# Nanobody design against a Ner winged helix-turn-helix protein

The target is a Ner winged helix-turn-helix DNA-binding domain-containing protein from Syntrophaceae.

Target sequence: MTPGQIKGALSDNGYTQKSLAREIRRSENSVSRTIHRQMVSDYVMRAIAERIGKPPQEVFPEYYLQPPKRSTSKVIKSRKGVPR

Starting nanobody, numbered sequentially along the chain: QVQLVESGGSLVQPGGSLRLSCAASGRTDSIKAMGWFRQAPGKEREFVAAINLSTGYTNYADSAKGRFTLSRDNTKNTVYLQMNSLKPDDTAVYYCAASTWYSIKGREELYKYWGQGTQVTVSS

Predicted structure:
Amino acid sequence: MTPGQIKGALSDNGYTQKSLAREIRRSENSVSRTIHRQMVSDYVMRAIAERIGKPPQEVFPEYYLQPPKRSTSKVIKSRKGVPR
Amino acid sequence: QVQLVESGGSLVQPGGSLRLSCAASGRTDSIKAMGWFRQAPGKEREFVAAINLSTGYTNYADSAKGRFTLSRDNTKNTVYLQMNSLKPDDTAVYYCAASTWYSIKGREELYKYWGQGTQVTVSS
């Protein structure tokens, strides 16, 4: 999802970046930077996805998905590729 | 494991009011949202309302807006659906549903736990 789509989906569920940050005990900047792909935080990404009602693989596919032939070995073996 | 028990379903005249309750028990710390769906005879189950148990933010189906109010009592793990200006079209089995997601969208797949339902009948 794009940053705009993520913000809209959070708003549809009654969350601002500020109120989400407070609820998960993180800075508003950490939430904003995670939404804009300027920071990678598994904790914040999962918190966003949980409040949108979508799996994190749908919201942030570039950080969670690996190619099918490499999906089961996503960790180290897929280090050489840039997420699509 | 979470159990949901609905109560308050009854026969009521058009224009009347009714308050439904849903009490959650068991591992209620895993529940993040609760809501109501309804199913009239021969129809698909449809979303009525949901509430985020953390923020109190609510989402209503268009058919419920202005007539129904969903509220919570987190100290009792209970939600209430106040239904006013009831119409014959509101006749249905009303199901309480609970989600482990904070989302309050009206998608059935978000809701992991379901009650047995309570009958609401609006008729003269």
């Amino acid at each position: 999802m794009t940053p705009g789509q993520i913000k809209g989906a959070l708003s549809d569920n009654g969350y601002t970046q500020k109120s989400l940050a407070r609820e998960i005990r993180r800075s508003e900047n950490s939430v904003s930077r995670t939404i804009h792909r300027q920071m990678v935080s598994d904790y914040v990404m999962r918190a966003i996805a949980e409040r949108i009602g979508k799996p994190p693989q749908e919201v942030f596919p570039e950080y969670y998905l690996q190619p099918p032939k490499r999906s089961t070995s996503k960790v180290i073996k897929s280090r050489k590729g840039v997420p699509r | 494991q979470v159990q949901l028990v609905e109560s308050g379903g009854s026969l009521v005249q058009p224009g009347g009011s009714l308050r439904l309750s849903c009490a959650a028990s068991g591992r209620t710390d895993s529940i993040k949202a609760m809501g109501w769906f309804r199913q009239a005879p021969g129809k698909e189950r449809e979303f009525v309302a949901a509430i985020n148990l953390s923020t109190g933010y609510t989402n209503y189906a268009d058919s419920a807006k202005g007539r129904f109010t969903l509220s919570r009592d987190n100290t009792k793990n209970t939600v209430y659906l106040q239904m006013n200006s009831l119409k014959p079209d509101d006749t249905a089995v009303y199901y309480c549903a609970a989600s482990t997601w904070y989302s309050i969208k009206g998608r059935e797949e978000l809701y992991k736990y379901w009650g047995q339902g309570t009958q609401v009948t609006v008729s003269s």

All structures and binding changes here are computed predictions of how each variant meets the target, and none is a measurement.

## The loops facing target Tyr15, Glu23 and Glu50

Against the target, the Ser54Arg and Tyr102Leu form is predicted to perform far better than the starting design. In CDR2, Ser54 hydrogen-bonds to target Glu23, whereas arginine loses that bond and sits near the like-charged target Arg51. In CDR3, Leu102 keeps the tyrosine's backbone hydrogen bond to target Glu50 and its packing against Glu50 and Arg51. Binder Lys32 gains a salt bridge to Glu50, which may help, but neither swap can be credited alone. This variant becomes the current lead.

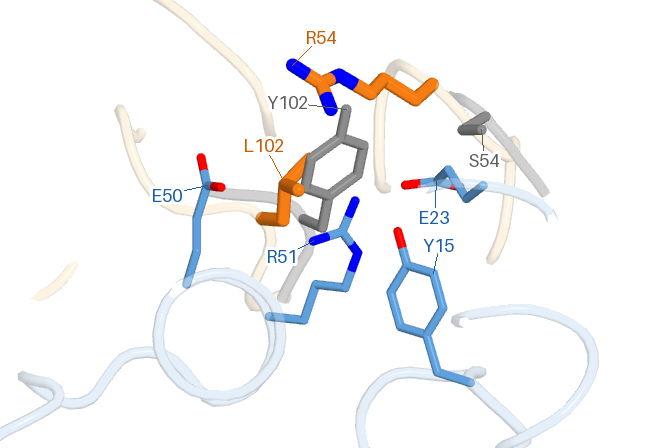
Ser54Arg and Tyr102Leu near target Tyr15, Glu23, Glu50 and Arg51, with old side chains gray, new ones orange and target residues blue. Here and below, any dashes link polar atoms that lie close in one sampled model; only those that persist from model to model count as bonds in the text.

In the Asn52Phe and Lys112Trp variant, the predicted bond with the target is much weaker than in the current lead, and the nanobody cannot be placed reliably. Asn52 in CDR2 hydrogen-bonds to target Tyr15, which a phenylalanine side chain cannot do, while Lys112 in CDR3 has no lasting contact. The lost bond is a plausible cause, although tryptophan may contribute.

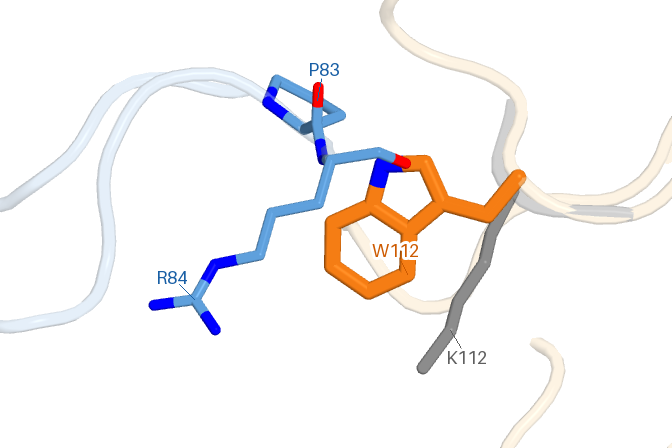
Lys112Trp laid onto the earlier pose, with target Pro83 and Arg84.

Calculations indicate that Thr55Asn favors complex formation. Threonine at this CDR2 position rests against target Tyr15, while the asparagine amide hydrogen-bonds to it, and binder Arg54 now lies against target Glu23. The tyrosine, in a target loop, seems to suit a polar partner here. The swap joins the current lead.

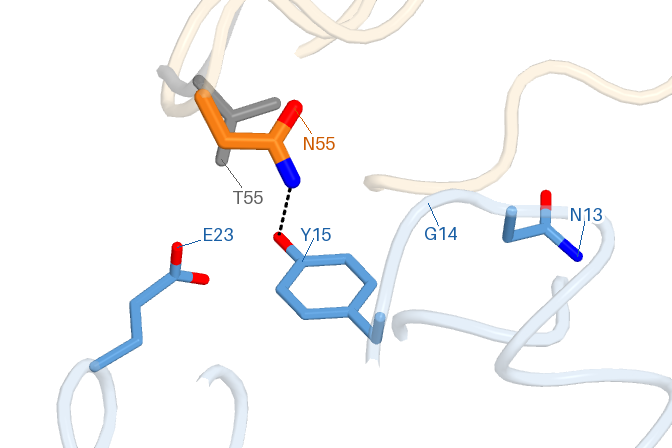
Thr55Asn with target Asn13, Gly14, Tyr15 and Glu23.

For Arg54Gly, predicted affinity is severely compromised. In the current lead, Arg54 both packs against target Glu23 and forms a salt bridge with it, and glycine holds no contact. Pairing with this helical glutamate apparently outweighs any repulsion from target Arg51, so arginine stays.

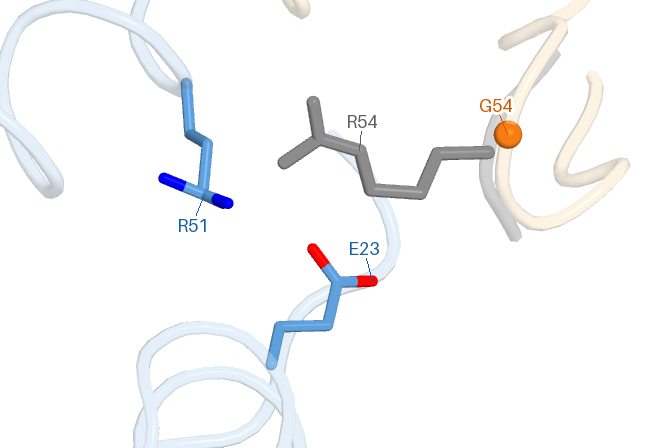
Arg54Gly with target Glu23 and Arg51.

## CDR1 and CDR3 along target Asn13 and Glu50

Owing to Lys32Tyr and Trp101Ser, the modelled complex weakens sharply and its arrangement becomes uncertain. Lys32 in CDR1 lies against target Glu50 and pairs with its charge, while Trp101 in CDR3 covers target Glu50, Gly53 and Lys54. The pair removes both a positive charge and a broad packing surface, and their effects cannot be separated.

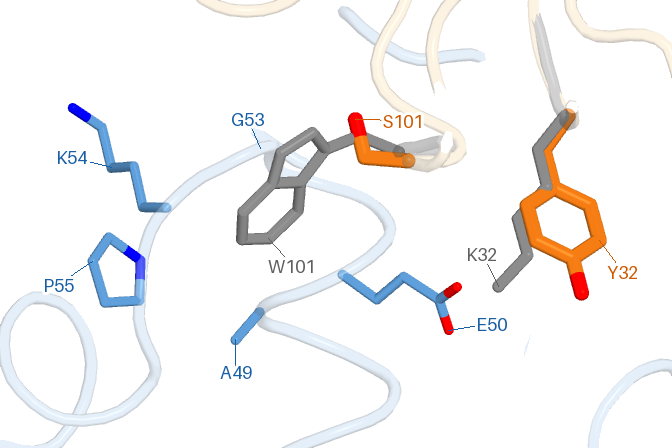
Lys32Tyr and Trp101Ser laid onto the earlier pose, with target Ala49, Glu50, Gly53, Lys54 and Pro55.

The Thr100Ser and Ser103Asn form, altered only in CDR3, is expected to perform far worse than the current lead. Thr100 only grazes target Glu50, and serine loses that touch. Ser103 hydrogen-bonds to target Asn13 and the backbone of target Ile52, whereas asparagine merely brushes Asn13. Binder Lys32 also loses its salt bridge and binder Asn52 its bond to target Tyr15. New CDR2 links to target Glu50 and the Asn13 backbone do not compensate.

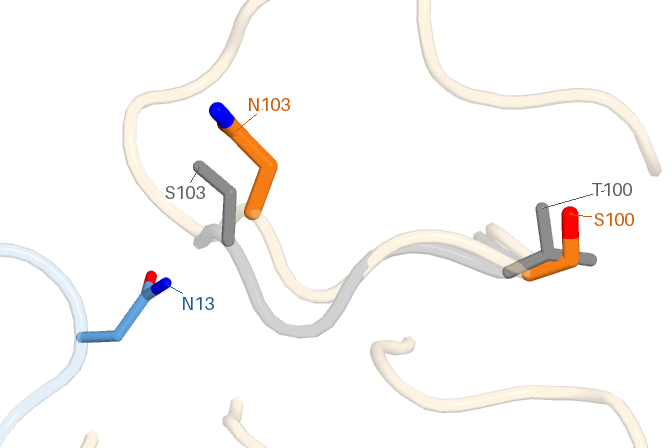
Ser103Asn and Thr100Ser near target Asn13, with the old binder laid onto the new pose.

With Thr100Arg, the computed bond is stronger than in the current lead, and the swap is kept. Like threonine, arginine makes only glancing contact with target Glu50, while binder Tyr57 shifts its packing from target Asn13 to Tyr15. Longer-range attraction to the glutamate is possible, but the contacts do not explain the gain.

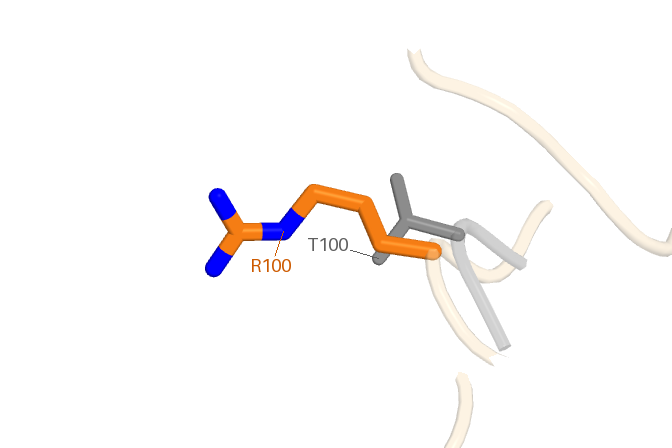
Thr100Arg, with no target residue close enough to be drawn.

## The target's Asn13 to Tyr15 turn and its neighbors

Calculations suggest that Tyr57Trp disfavors complex formation. Tyr57 in CDR2 lies across target Gly14 and Tyr15, while tryptophan keeps only Gly14. The larger ring may fit this loop less comfortably, and tyrosine remains.

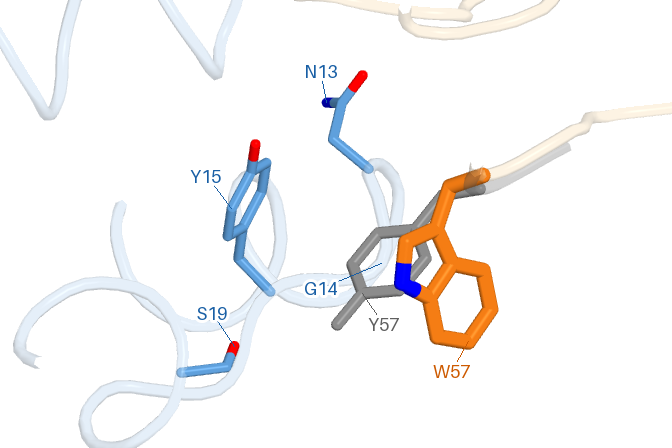
Tyr57Trp with target Asn13, Gly14, Tyr15 and Ser19.

For Ser103Asn with Ile104Leu, predicted affinity falls steeply. Leu104 preserves isoleucine's backbone hydrogen bond and packing with target Asn13, but Asn103 again loses the serine's hydrogen bonds. The nanobody shifts, Lys32 leaves target Glu50, and Arg54 moves from target Glu23 to Glu50. Both variants carrying Asn103 rearrange similarly, suggesting that the amide is too large for the serine's site, though it is never tested alone.

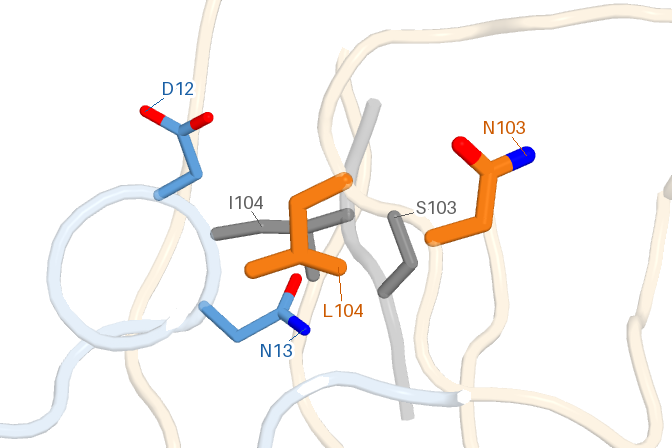
Ser103Asn and Ile104Leu near target Asp12 and Asn13, with the old binder laid onto the new pose.

Arg54Tyr and Leu110Thr greatly weaken the modelled complex, leaving no dependable placement. Tyrosine removes the positive charge beside target Glu23, and threonine shortens the CDR3 side chain that rests on target Gly53. The result agrees with Arg54Gly, but Leu110Thr may share responsibility.

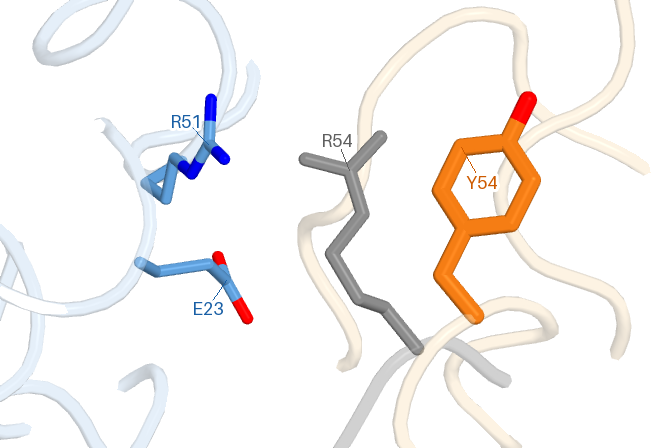
Arg54Tyr with target Glu23 and Arg51.

The Tyr57Ile form is predicted to perform on a par with the current lead, which stays unchanged. Like tryptophan, isoleucine keeps target Gly14 and gives up target Tyr15. Losing Tyr15 is therefore unlikely to explain the tryptophan result by itself, and an aromatic ring appears optional here.

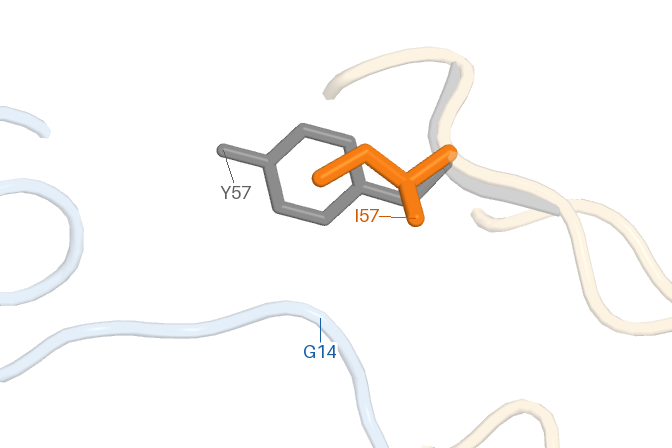
Tyr57Ile near target Gly14, with the old binder laid onto the new pose.

## CDR3 and CDR2 around target Glu50 to Lys54

In the Leu102Asn variant, the predicted bond is far weaker, and no binding mode emerges with confidence. Leu102 packs against target Glu50 and Arg51 and shares a backbone hydrogen bond with Glu50. Asparagine has the same backbone and a similar size, so the likely loss is a nonpolar surface, which tyrosine also offers, against the carbon stems of these helical residues.

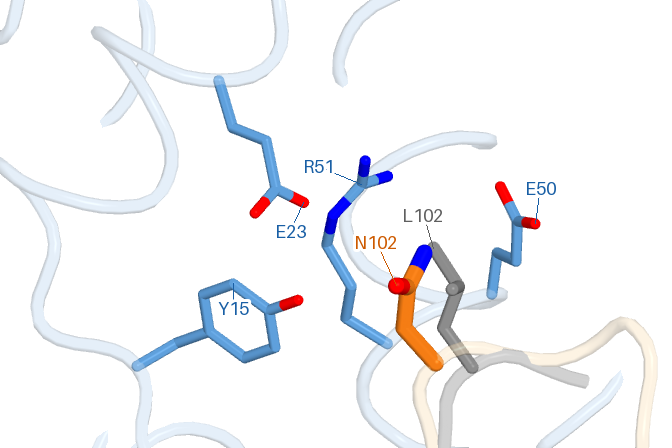
Leu102Asn with target Tyr15, Glu23, Glu50 and Arg51.

Calculations indicate that Trp101Thr with Ile104Val favors complex formation. Tryptophan spans target Glu50, Gly53, Lys54 and Pro55, while threonine touches only Gly53. Val104 keeps the backbone bond and packing with target Asn13. Binder Tyr57 returns from target Tyr15 to Asn13, and binder Asn55 loses a hydrogen bond to target Glu23.

The contacts do not account for the gain, and neither swap is isolated. Tryptophan is evidently dispensable, which makes Lys32Tyr more suspect in the earlier pair, although serine need not behave like threonine. Both Thr101 and Val104 enter the current lead.

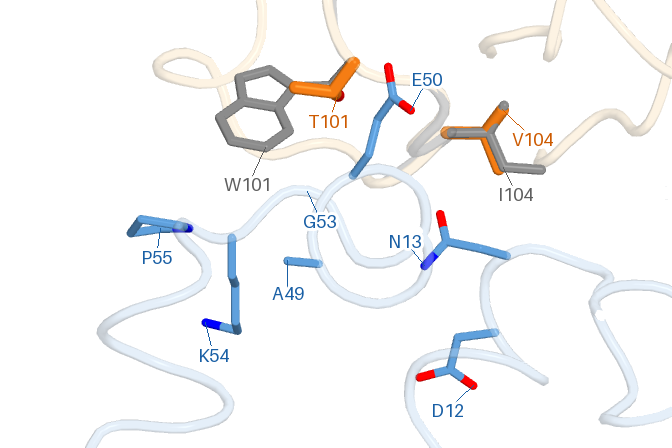
Trp101Thr and Ile104Val with target Asp12, Asn13, Ala49, Glu50, Gly53, Lys54 and Pro55.

For Arg54Gly with Leu110Lys, expected affinity is badly compromised and the docking is unresolved. Glycine removes the salt bridge to target Glu23, while lysine replaces nonpolar packing on target Gly53 with a charge near target Lys54. Arg54Gly is already costly alone, so this says little about position 110.

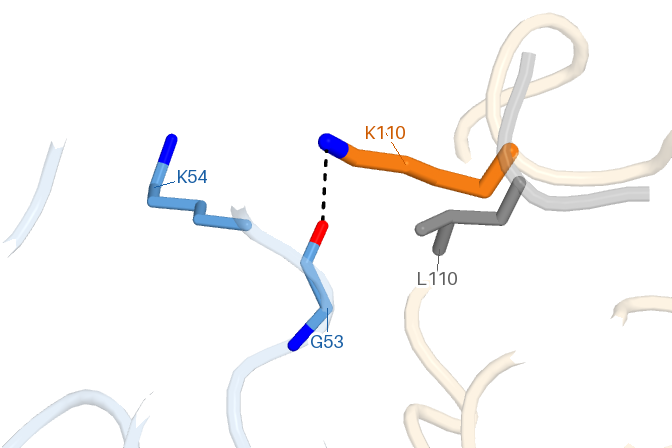
Leu110Lys with target Gly53 and Lys54.

## CDR2 and CDR3 around target Asp12, Glu23 and Gly53

Owing to Arg54Gln and Tyr57Arg, the computed complex weakens greatly and has no trustworthy geometry. Glutamine is long and polar but cannot form a salt bridge with target Glu23. Arginine puts a charge where tyrosine packs against target Asn13 and Gly14. Either swap could be responsible.

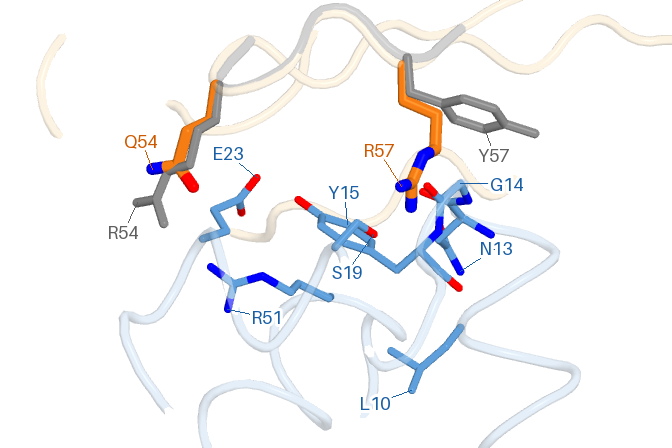
Arg54Gln and Tyr57Arg laid onto the earlier pose, with target Leu10, Asn13, Gly14, Tyr15, Ser19, Glu23 and Arg51.

The Val104Gln and Lys105Thr form is predicted to perform far worse than the current lead, with its position on the target in doubt. Glutamine replaces the compact nonpolar side chain against target Asn13, and threonine cannot reproduce the salt bridge from Lys105 to target Asp12. Together they probably loosen the hold of CDR3 on this helix end.

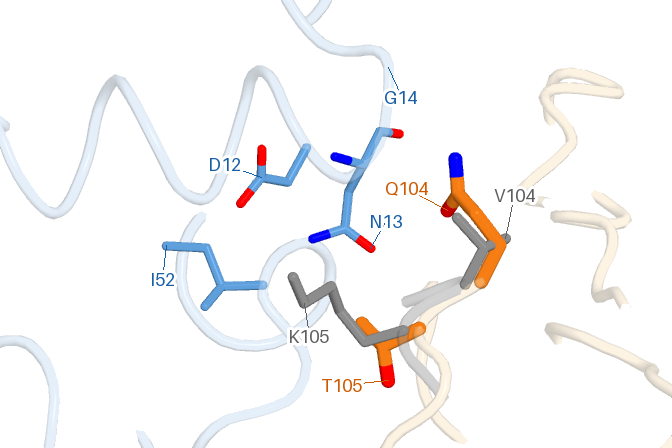
Val104Gln and Lys105Thr laid onto the earlier pose, with target Asp12, Asn13, Gly14 and Ile52.

In the Tyr57His and Arg107Lys variant, the modelled bond is much weaker. Histidine keeps the packing on target Asn13 and Gly14. In CDR3, Arg107 hydrogen-bonds to the backbone of target Gly53 while sitting near the positive target Lys54, and lysine loses the bond but keeps the like charge. Uncompensated repulsion may contribute, as may the more polar ring at position 57.

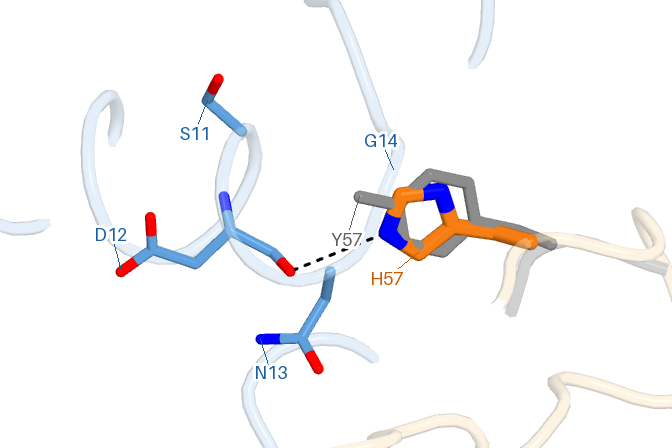
Tyr57His with target Ser11, Asp12, Asn13 and Gly14.

Calculations suggest that Arg107Leu is neutral toward complex formation, and it is not adopted. Leucine has no lasting target contact, shedding both the bond to target Gly53 and the repulsion from target Lys54, while binder Asn55 regains its bond to target Glu23. These changes may cancel, and losing the Gly53 bond seems insufficient to explain the preceding result.

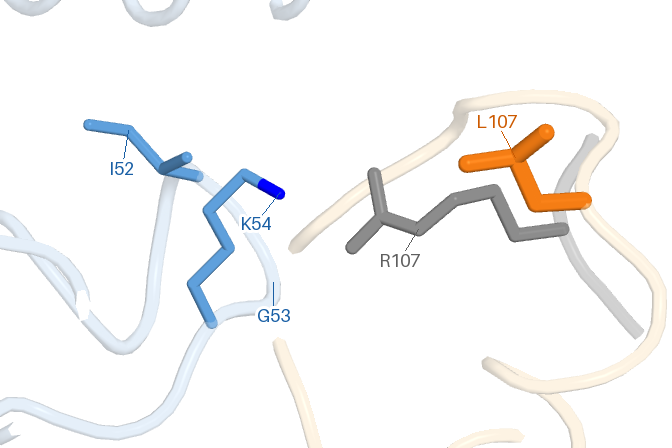
Arg107Leu with target Ile52, Gly53 and Lys54.

## The resulting interface

The best design carries Ser54Arg, Thr55Asn, Thr100Arg, Trp101Thr, Tyr102Leu and Ile104Val. It is predicted to bind far better than the start, with a confidently modelled interface.

Final sequence: QVQLVESGGSLVQPGGSLRLSCAASGRTDSIKAMGWFRQAPGKEREFVAAINLRNGYTNYADSAKGRFTLSRDNTKNTVYLQMNSLKPDDTAVYYCAASRTLSVKGREELYKYWGQGTQVTVSS

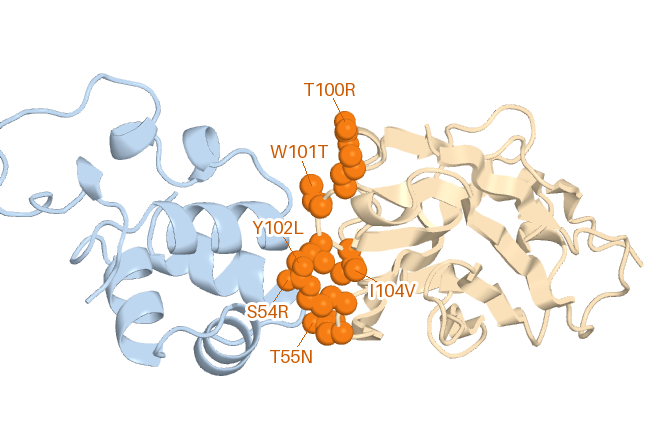
The whole final complex, with the target pale blue, the binder pale orange and side chains that differ from the start as orange spheres.

The clearest preferences in the predictions, each supported by a single swap, are for binder Arg54 opposite target Glu23, a hydrogen-bonding Asn55 beside target Tyr15, and nonpolar Leu102 against target Glu50 and Arg51. Arg100 is also favored, for unclear reasons.

Paired swaps give less certain support for keeping binder Lys32 at target Glu50, Lys105 at target Asp12 and Asn52 at target Tyr15. They likewise favor a small Ser103 bridging target Asn13 and Ile52, with a compact nonpolar residue at binder position 104. Leu110 packs on target Gly53, but its importance is unsettled.

There is room to vary binder position 57 (tyrosine or isoleucine), position 107 (arginine or leucine) and position 101 (threonine, at least alongside Val104). The predictions argue against removing the positive charges that face the target's acidic residues, making position 102 polar, enlarging position 103 to asparagine, or placing tryptophan at 57.